# Mutating a nanobody against a blue-light sensor

The target is the FAD-dependent sensor of blue light from Comamonas, possibly a single domain of it: MSTASALHAFLYCSVFEPSQPVECVGDIVRTSREKNLHLGLTGILIFDGSRFCQYLEGPAQKLEDVLTSIKKDQRHMDVKLQLHGPMQAERKFKGWSIAYAEVDEEISLAQMSTASGNDALLYLNDLLPSLDLC

Starting nanobody, numbered sequentially along the chain: EVQLVESGGGLVQAGGSLRLSCAASGFTSRINLATWYRQAPGKEREWVAAIYGDGTTYYADSVKGRFTISRDNSKNTVYLQMNSLKPEDTAVYYCNVWKVRRGSPLDYYWGQGTQVTVSS

This is the structural model for those sequences.
Amino acid sequence: MSTASALHAFLYCSVFEPSQPVECVGDIVRTSREKNLHLGLTGILIFDGSRFCQYLEGPAQKLEDVLTSIKKDQRHMDVKLQLHGPMQAERKFKGWSIAYAEVDEEISLAQMSTASGNDALLYLNDLLPSLDLC
Amino acid sequence: EVQLVESGGGLVQAGGSLRLSCAASGFTSRINLATWYRQAPGKEREWVAAIYGDGTTYYADSVKGRFTISRDNSKNTVYLQMNSLKPEDTAVYYCNVWKVRRGSPLDYYWGQGTQVTVSS
Repeated sequence: MSTASALHAFLYCSVFEPSQPVECVGDIVRTSREKNLHLGLTGILIFDGSRFCQYLEGPAQKLEDVLTSIKKDQRHMDVKLQLHGPMQAERKFKGWSIAYAEVDEEISLAQMSTASGNDALLYLNDLLPSLDLC
Repeated sequence: EVQLVESGGGLVQAGGSLRLSCAASGFTSRINLATWYRQAPGKEREWVAAIYGDGTTYYADSVKGRFTISRDNSKNTVYLQMNSLKPEDTAVYYCNVWKVRRGSPLDYYWGQGTQVTVSS
């Protein structure tokens, strides 16, 4: 299948939908891992108990298809897309992982959600060493 | 060992007020998300309100403007202030909390429930 040379990435933060049962987070992780592996998308999803932040990278068309699905997903709300476009570098991740972050640490997804563009990406890079990837 | 104890329920006349409490003990970190649900006899459990770790609150349409969820982190306690009560608010009210810990699966906890009865 065709043209795989164009790599794109996006970074978004969102709020877990409070009327959804908390058990659905496990479903999100399981289905996302399968889907992203199949589509050749790599990255990280971070969840702190109230907010998601996700960085995804990979072939542009697959990435856009997944982003469309993310925007329609009723299990979260207030999606803020902070970075979206072609990559200037090689992939940051070898696979797709989930990380859980405690709210009261120096890690703040609420604070991350206020950043945009390169600042959001720098915040993510600062977080990575303190995360336990699963 | 984590325990949740709800209190503050009781019998009240329509138009009255009650304040529910959900006291959490045995937690080593702050509560990430706290919610109130309610269940009337013969009905499915209904989500009522939520408060997130950052203090943001959300309400079901049926209680918006009448109920206020809040928390006191120093006491690990979540409150539901219920004003302008209606007979339709009659239910057992349940507190549900959860926490996120680095490197661990998500854990969540339920209280035993507290009865609220609103008479006309």

Every structure and every gain, loss or lack of change described here is computed, not measured.

## 1. Positions 98, 103 and 108

What happens when the nanobody's CDR3 changes tryptophan 98 to tyrosine, glycine 103 to serine and tyrosine 108 to asparagine? Trp98 packs against target Phe16, Val22, Phe47 and Gly49, and Gly103 grazes target Asp132. Tyr108 rests on target Val22 and Glu23, hydrogen-bonding to the latter.

The mutant is predicted to bind more tightly and becomes the baseline. Tyr98 gives up Phe16 but hydrogen-bonds to the Gly49 backbone. Asn108 keeps the Val22 contact and Glu23 bond, while Ser103 makes no lasting contact. Smaller polar groups may suit this patch, though no single mutation can be credited.

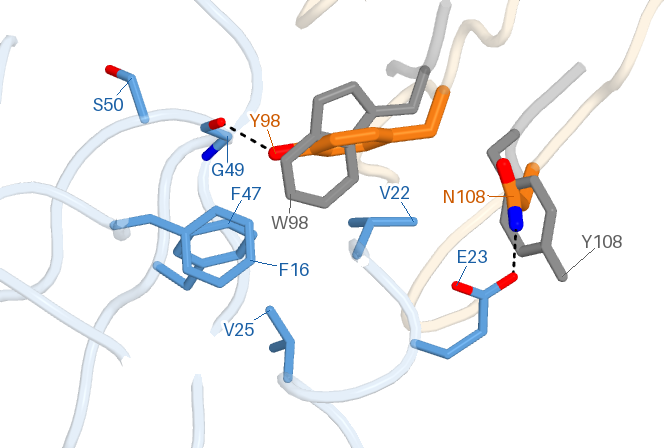
Tryptophan 98 to tyrosine and tyrosine 108 to asparagine near target Val22, Glu23 and Gly49, with old side chains gray, new ones orange and target residues blue. Here and below, any dashes link polar atoms that lie close in one sampled model; the text counts only contacts that most of the models share.

## 2. Positions 101 and 105

How do arginine 101 to glycine and proline 105 to tyrosine fare in CDR3? Arg101 brushes target Tyr100 and Glu102, and Pro105 packs against Tyr100.

The pair is computed to be unfavorable and is dropped. Gly101 only grazes Tyr100, and Tyr105 finds no steady partner. Removing a positive charge beside an acidic target loop may be the cost.

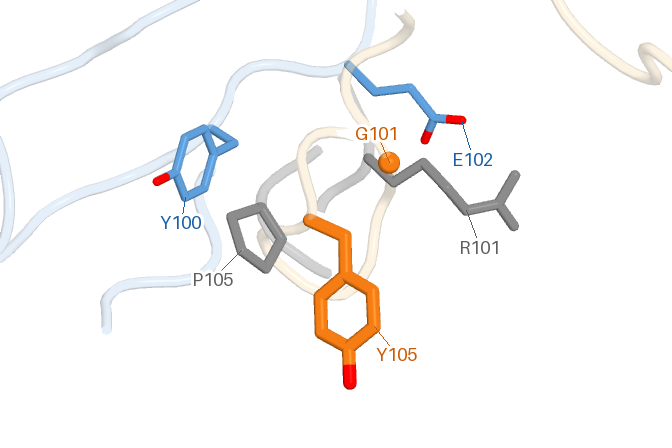
Arginine 101 to glycine and proline 105 to tyrosine, with target Tyr100 and Glu102.

## 3. Positions 33 and 105

What if proline 105 to tyrosine comes with leucine 33 to threonine in CDR1? Pro105 lies against target Tyr100, while Leu33 hardly reaches target Gly49.

This combination is predicted to boost binding, and both mutations join the baseline. Thr33 hydrogen-bonds to the Gly49 backbone, which leucine's side chain cannot do. Tyr105 merely brushes Tyr100, so threonine is the likelier contributor.

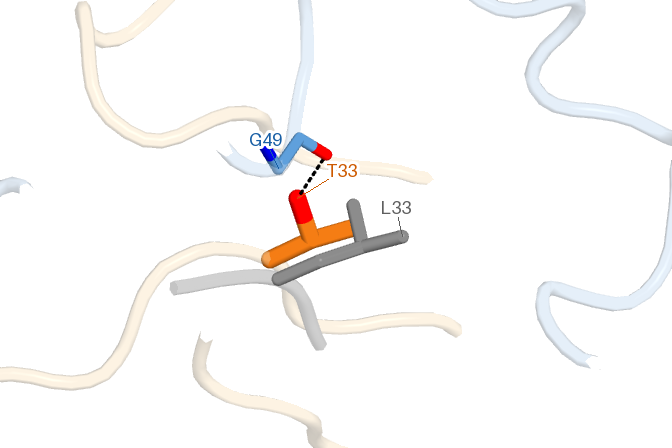
Leucine 33 to threonine, with target Gly49.

## 4. Positions 29 and 105

What follows from serine 29 to glutamate in CDR1 and tyrosine 105 to leucine? Ser29 skims target Asp104, and Tyr105 skims target Tyr100.

Predicted binding is essentially unchanged, so the baseline stays. Glu29 has no stable contact, and Leu105 packs against Tyr100 without evident benefit. Both positions seem peripheral.

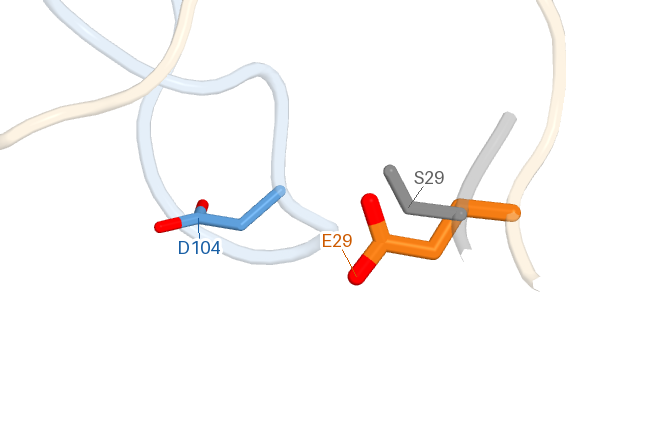
Serine 29 to glutamate, with target Asp104.

## 5. Positions 98 and 108

What do tyrosine 98 to phenylalanine and asparagine 108 to tyrosine do? Both current residues touch target Val22. Tyr98 also packs on target Gly49 and bonds to its backbone, while Asn108 bonds to target Glu23.

The mutant is predicted to bind more weakly and is set aside. Phe98 and Tyr108 pack against the target, but both hydrogen bonds disappear. Nanobody Trp110 picks up a bond to Glu23, apparently without compensating. Either mutation could be responsible.

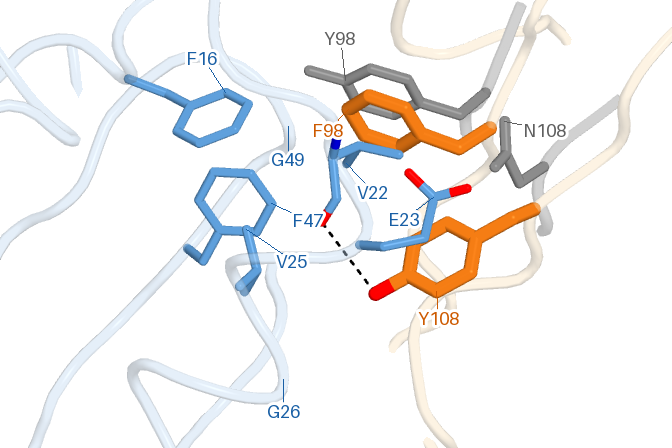
Tyrosine 98 to phenylalanine and asparagine 108 to tyrosine, with target Val22, Glu23 and Gly49.

## 6. Positions 30 and 102

How much depends on the charges removed by arginine 30 to leucine in CDR1 and arginine 102 to methionine in CDR3? Arg30 barely reaches target Asp104. Arg102 bonds to the target's Ser130 backbone and rests on Asp132.

The computed effect is neutral, and neither mutation is kept. Leu30 loses touch, while Met102 packs against target Leu131 and Asp132. Nonpolar packing may substitute for the lost hydrogen bond.

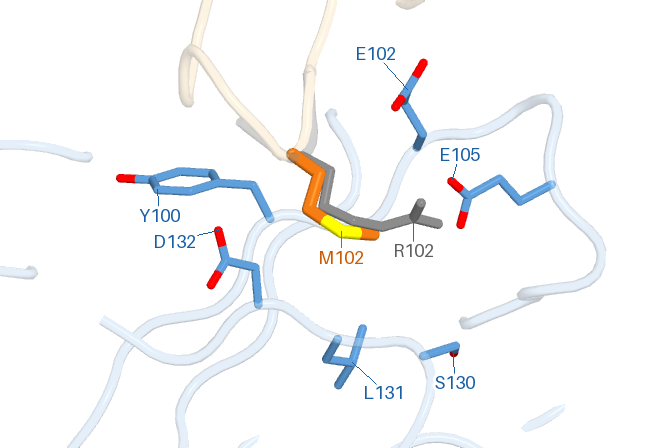
Arginine 102 to methionine, with target Ser130, Leu131 and Asp132.

## 7. Positions 54, 98 and 105

What about aspartate 54 to glutamate in CDR2, with tyrosine 98 to glycine and tyrosine 105 to glutamate? Asp54 forms a salt bridge with target Arg51, Tyr98 contacts target Val22 and Gly49, and Tyr105 brushes target Tyr100.

Together they are predicted to diminish binding, and the baseline stands. Glu54 preserves the bridge and Glu105 still brushes Tyr100, but Gly98 holds nothing. The space left by the missing ring is the likeliest cause.

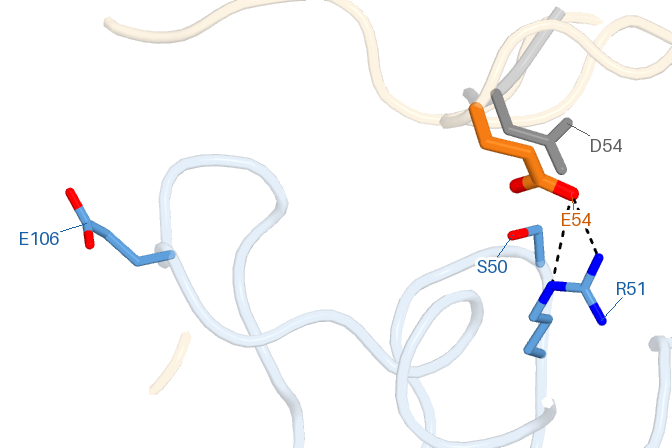
Aspartate 54 to glutamate, with target Ser50, Arg51 and Glu106.

## 8. Positions 98 and 105

How does the nanobody respond to tyrosine 98 to methionine and tyrosine 105 to phenylalanine? Tyr98 packs on target Val22 and Gly49 and bonds to the Gly49 backbone. Tyr105 lightly touches target Tyr100.

Weaker binding is predicted, so both are discarded. Met98 contacts target Val22, Phe47 and Gly49 without the hydrogen bond, and nanobody Val100 loses Phe47. Phe105 behaves much as before. A flexible chain at 98 may support this patch less well than a ring.

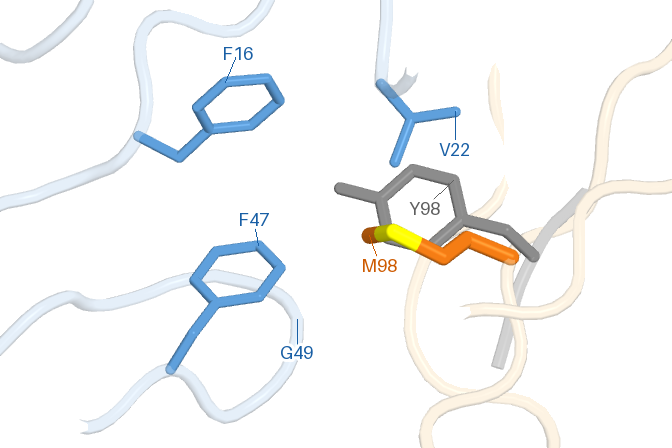
Tyrosine 98 to methionine, with target Val22, Phe47 and Gly49.

## 9. Positions 105 and 106

What comes of tyrosine 105 to threonine and leucine 106 to arginine in CDR3? Tyr105 grazes target Tyr100, and Leu106 packs against target Val22.

The mutant is computed to be strongly unfavorable and is not kept. Arg106 leaves Val22 for target Val25 and a salt bridge with target Glu102, which Thr105 skims. Nanobody Val100 shifts from target Tyr100 to Glu102. A charge in this hydrophobic spot probably disturbs packing more than the bridge repays.

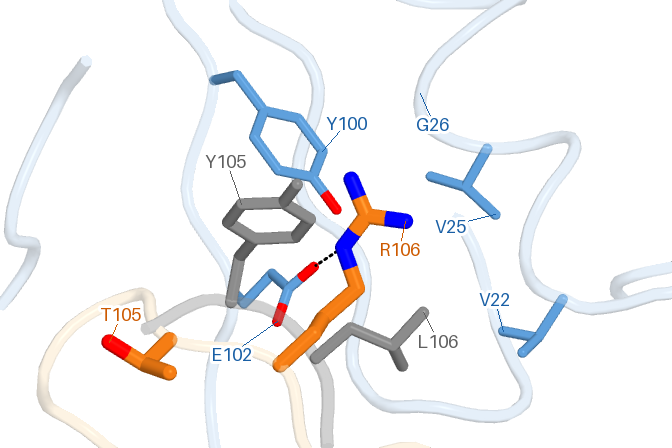
Leucine 106 to arginine and tyrosine 105 to threonine, with target Val22, Val25, Tyr100 and Glu102.

## 10. Positions 34 and 53

What is the effect of alanine 34 to glycine in CDR1 and glycine 53 to tyrosine in CDR2? Neither current residue steadily touches the target.

Tighter binding is predicted, making this mutant the baseline. Tyr53 packs against target Val103, and nanobody Val100 gains contact with target Gly49. Gly34 remains out of contact. Covering more hydrophobic surface plausibly helps, although an indirect effect of Gly34 cannot be excluded.

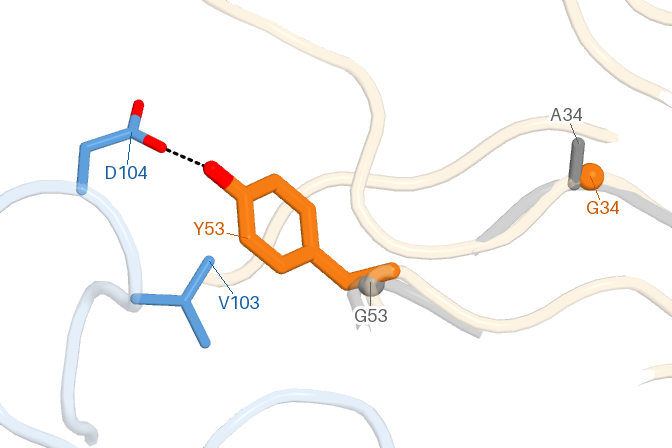
Glycine 53 to tyrosine and alanine 34 to glycine, with target Val103 and Asp104.

## 11. Positions 32, 52 and 53

How do asparagine 32 to histidine in CDR1, plus tyrosine 52 to proline and tyrosine 53 to phenylalanine in CDR2, turn out? Asn32 bonds to the target's Asp48 backbone. Tyr52 packs on target Val15, Pro18 and Ser50 and bonds to the Phe16 backbone. Tyr53 covers target Val103.

The trio is predicted to diminish binding and is dropped. His32 keeps its bond and adds packing, and Phe53 still covers Val103. Pro52, however, only brushes Ser50, and nanobody Val100 loses target Gly49. Losing Tyr52's ring and hydroxyl probably dominates.

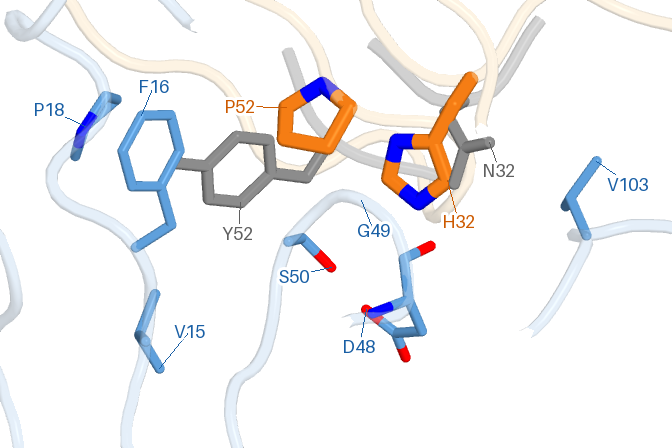
Asparagine 32 to histidine and tyrosine 52 to proline, with target Phe16, Pro18, Asp48 and Ser50.

## 12. Positions 30 and 104

Do arginine 30 to serine and serine 104 to threonine in CDR3 matter? Arg30 skims target Asp104, and Ser104 has no steady partner.

Computed binding stays level, and the baseline is retained. Ser30 also skims Asp104, and Thr104 makes no lasting contact. There seems little here to gain or lose.

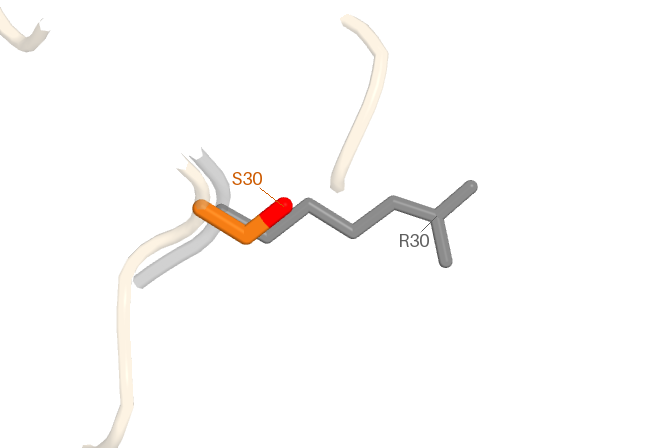
Arginine 30 to serine, with no target residue near enough to draw.

## 13. Positions 53, 99 and 101

What happens with tyrosine 53 to serine and, in CDR3, lysine 99 to glycine and arginine 101 to glycine? Tyr53 rests on target Val103. In this baseline, Lys99 and Arg101 form salt bridges with target Asp104 and Glu102, respectively.

The mutant is predicted to bind far more weakly and is discarded. Both bridges vanish, and Ser53 only grazes target Ser50 and Val103. Nanobody Arg102 also loses a bridge to target Asp132, and nanobody Val100 loses target Gly49. Lost charge pairing, reduced packing and a floppier CDR3 may all contribute.

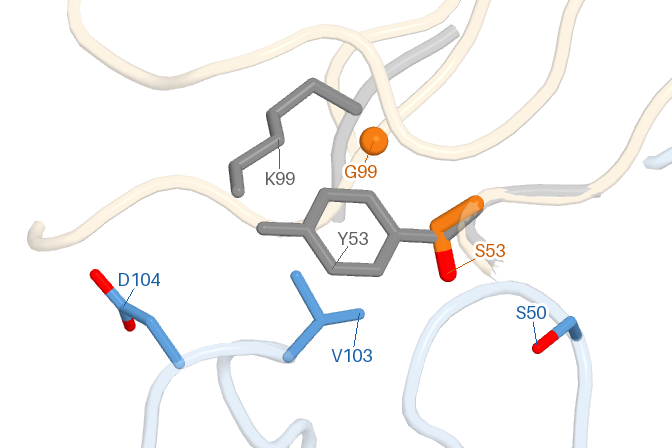
Tyrosine 53 to serine and lysine 99 to glycine, with target Ser50, Val103 and Asp104.

## 14. Positions 53 and 101

What about tyrosine 53 to valine with arginine 101 to glutamate? Tyr53 packs on target Val103, and Arg101 pairs with target Glu102.

The combination is computed to be unfavorable, leaving the baseline in place. Val53 still reaches Val103, but Glu101 cannot form the bridge. Nanobody Tyr105 gains target Cys134, while nanobody Val100 loses target Gly49. Placing an acid beside the acidic loop is the likely problem.

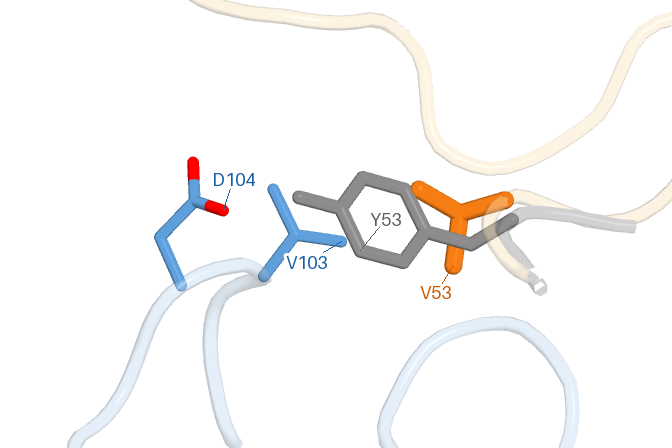
Tyrosine 53 to valine, with target Val103 and Asp104.

## 15. Positions 50, 98 and 104

How do alanine 50 to lysine in CDR2, tyrosine 98 to valine and serine 104 to tyrosine perform? Ala50 brushes target Pro18, Tyr98 engages target Val22 and Gly49, and Ser104 holds nothing.

These mutations are predicted to diminish binding and are not adopted. Lys50 bonds to the target's Pro18 and Gln20 backbones, Tyr104 packs on target Tyr100 and Cys134, and nanobody Leu106 gains packing. Yet Val98 keeps only Val22, nanobody Val100 loses target Phe47 and Gly49, and nanobody Tyr52 loses target Val15. The additions apparently cannot offset a loosened center.

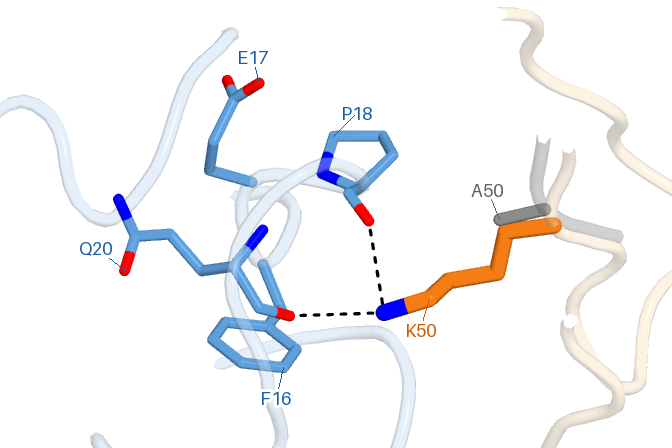
Alanine 50 to lysine, with target Pro18 and Gln20.

## 16. Positions 33, 52 and 108

What results from threonine 33 to leucine, tyrosine 52 to histidine and asparagine 108 to lysine? Thr33 now only grazes target Gly49. Tyr52 contacts target Val15, Pro18, Ser50 and the Phe16 backbone, and Asn108 touches target Val22 and bonds to Glu23.

Much weaker binding is predicted, and the baseline holds. Leu33 still grazes Gly49, Lys108 forms a salt bridge with Glu23, and nanobody Tyr58 gains Val15. His52 retains only Ser50. As with proline, losing tyrosine's reach seems the main cost, though the other mutations may share it.

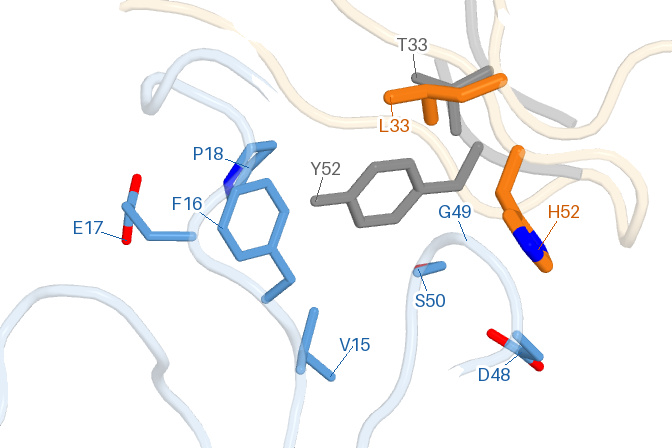
Tyrosine 52 to histidine and threonine 33 to leucine, with target Phe16, Pro18, Gly49 and Ser50.

## 17. Positions 98 and 105

What if tyrosine 98 to phenylalanine accompanies tyrosine 105 to proline? Tyr98 packs on target Val22 and Gly49 and bonds to the Gly49 backbone. Tyr105 now lacks a steady contact.

The computed effect is neutral, so neither is kept. Phe98 preserves the packing without the bond, and Pro105 stays out of contact. Nanobody Leu106 gains target Phe47, while nanobody Tyr52 and Val100 lose target Val15 and Gly49, respectively. The ring at 98 may matter more than its hydroxyl, which casts suspicion on Tyr108 in mutant 5.

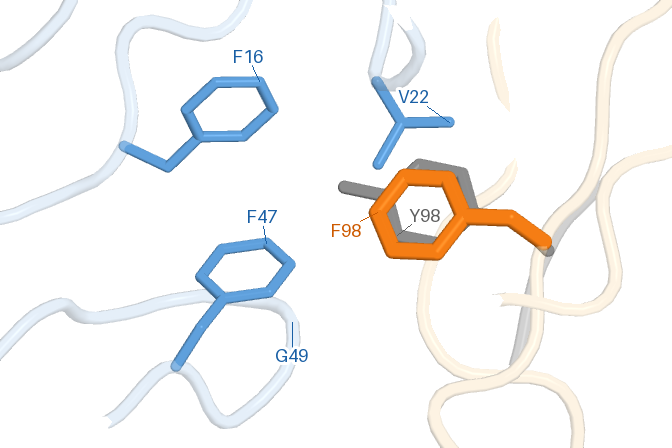
Tyrosine 98 to phenylalanine, with target Phe16, Val22, Phe47 and Gly49.

## What this target wants

Mutant 10 is the best overall, with a confidently modelled interface and far tighter predicted binding than the start. It carries Thr33, Gly34, Tyr53, Tyr98, Ser103, Tyr105 and Asn108.

Its sequence: EVQLVESGGGLVQAGGSLRLSCAASGFTSRINTGTWYRQAPGKEREWVAAIYYDGTTYYADSVKGRFTISRDNSKNTVYLQMNSLKPEDTAVYYCNVYKVRRSSYLDNYWGQGTQVTVSS

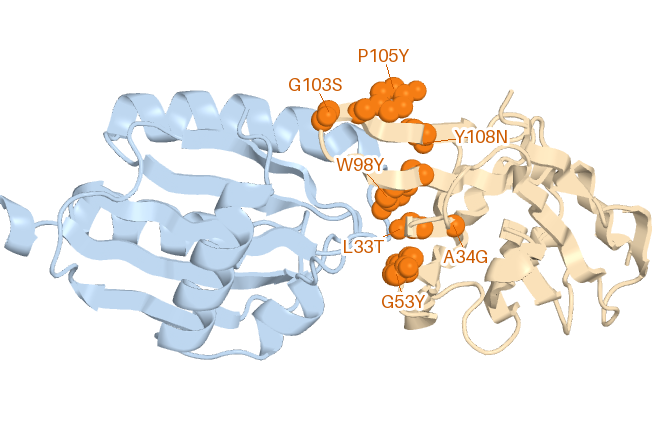
The final complex, with the target pale blue, the nanobody pale orange and side chains that differ from the start as orange spheres.

The predictions favor an aromatic and hydrophobic center: tyrosine at nanobody position 52 against target Val15 and Pro18, a six-membered ring at 98 over Val22 and Gly49, leucine at 106 on Val22, and a side chain such as tyrosine at 53 on Val103. Nanobody Trp47 and Tyr58 on target Pro18, and Val100 on target Phe47 and Tyr100, add packing but were never varied.

Around this center, they favor nanobody Lys99 and Arg101 facing the target's acidic Asp104 and Glu102, an acid at 54 facing target Arg51, and hydrogen-bond donors such as Asn32 and Asn108 facing the target's Asp48 backbone and Glu23. Nanobody positions 29, 30 and 105 look tolerant.

Since every mutant combines mutations, individual assignments remain inferences. The predictions argue against replacing Tyr52, removing the ring at 98, putting arginine at 106, stripping or reversing the positive charge at 99 and 101, and trading central packing for new contacts elsewhere.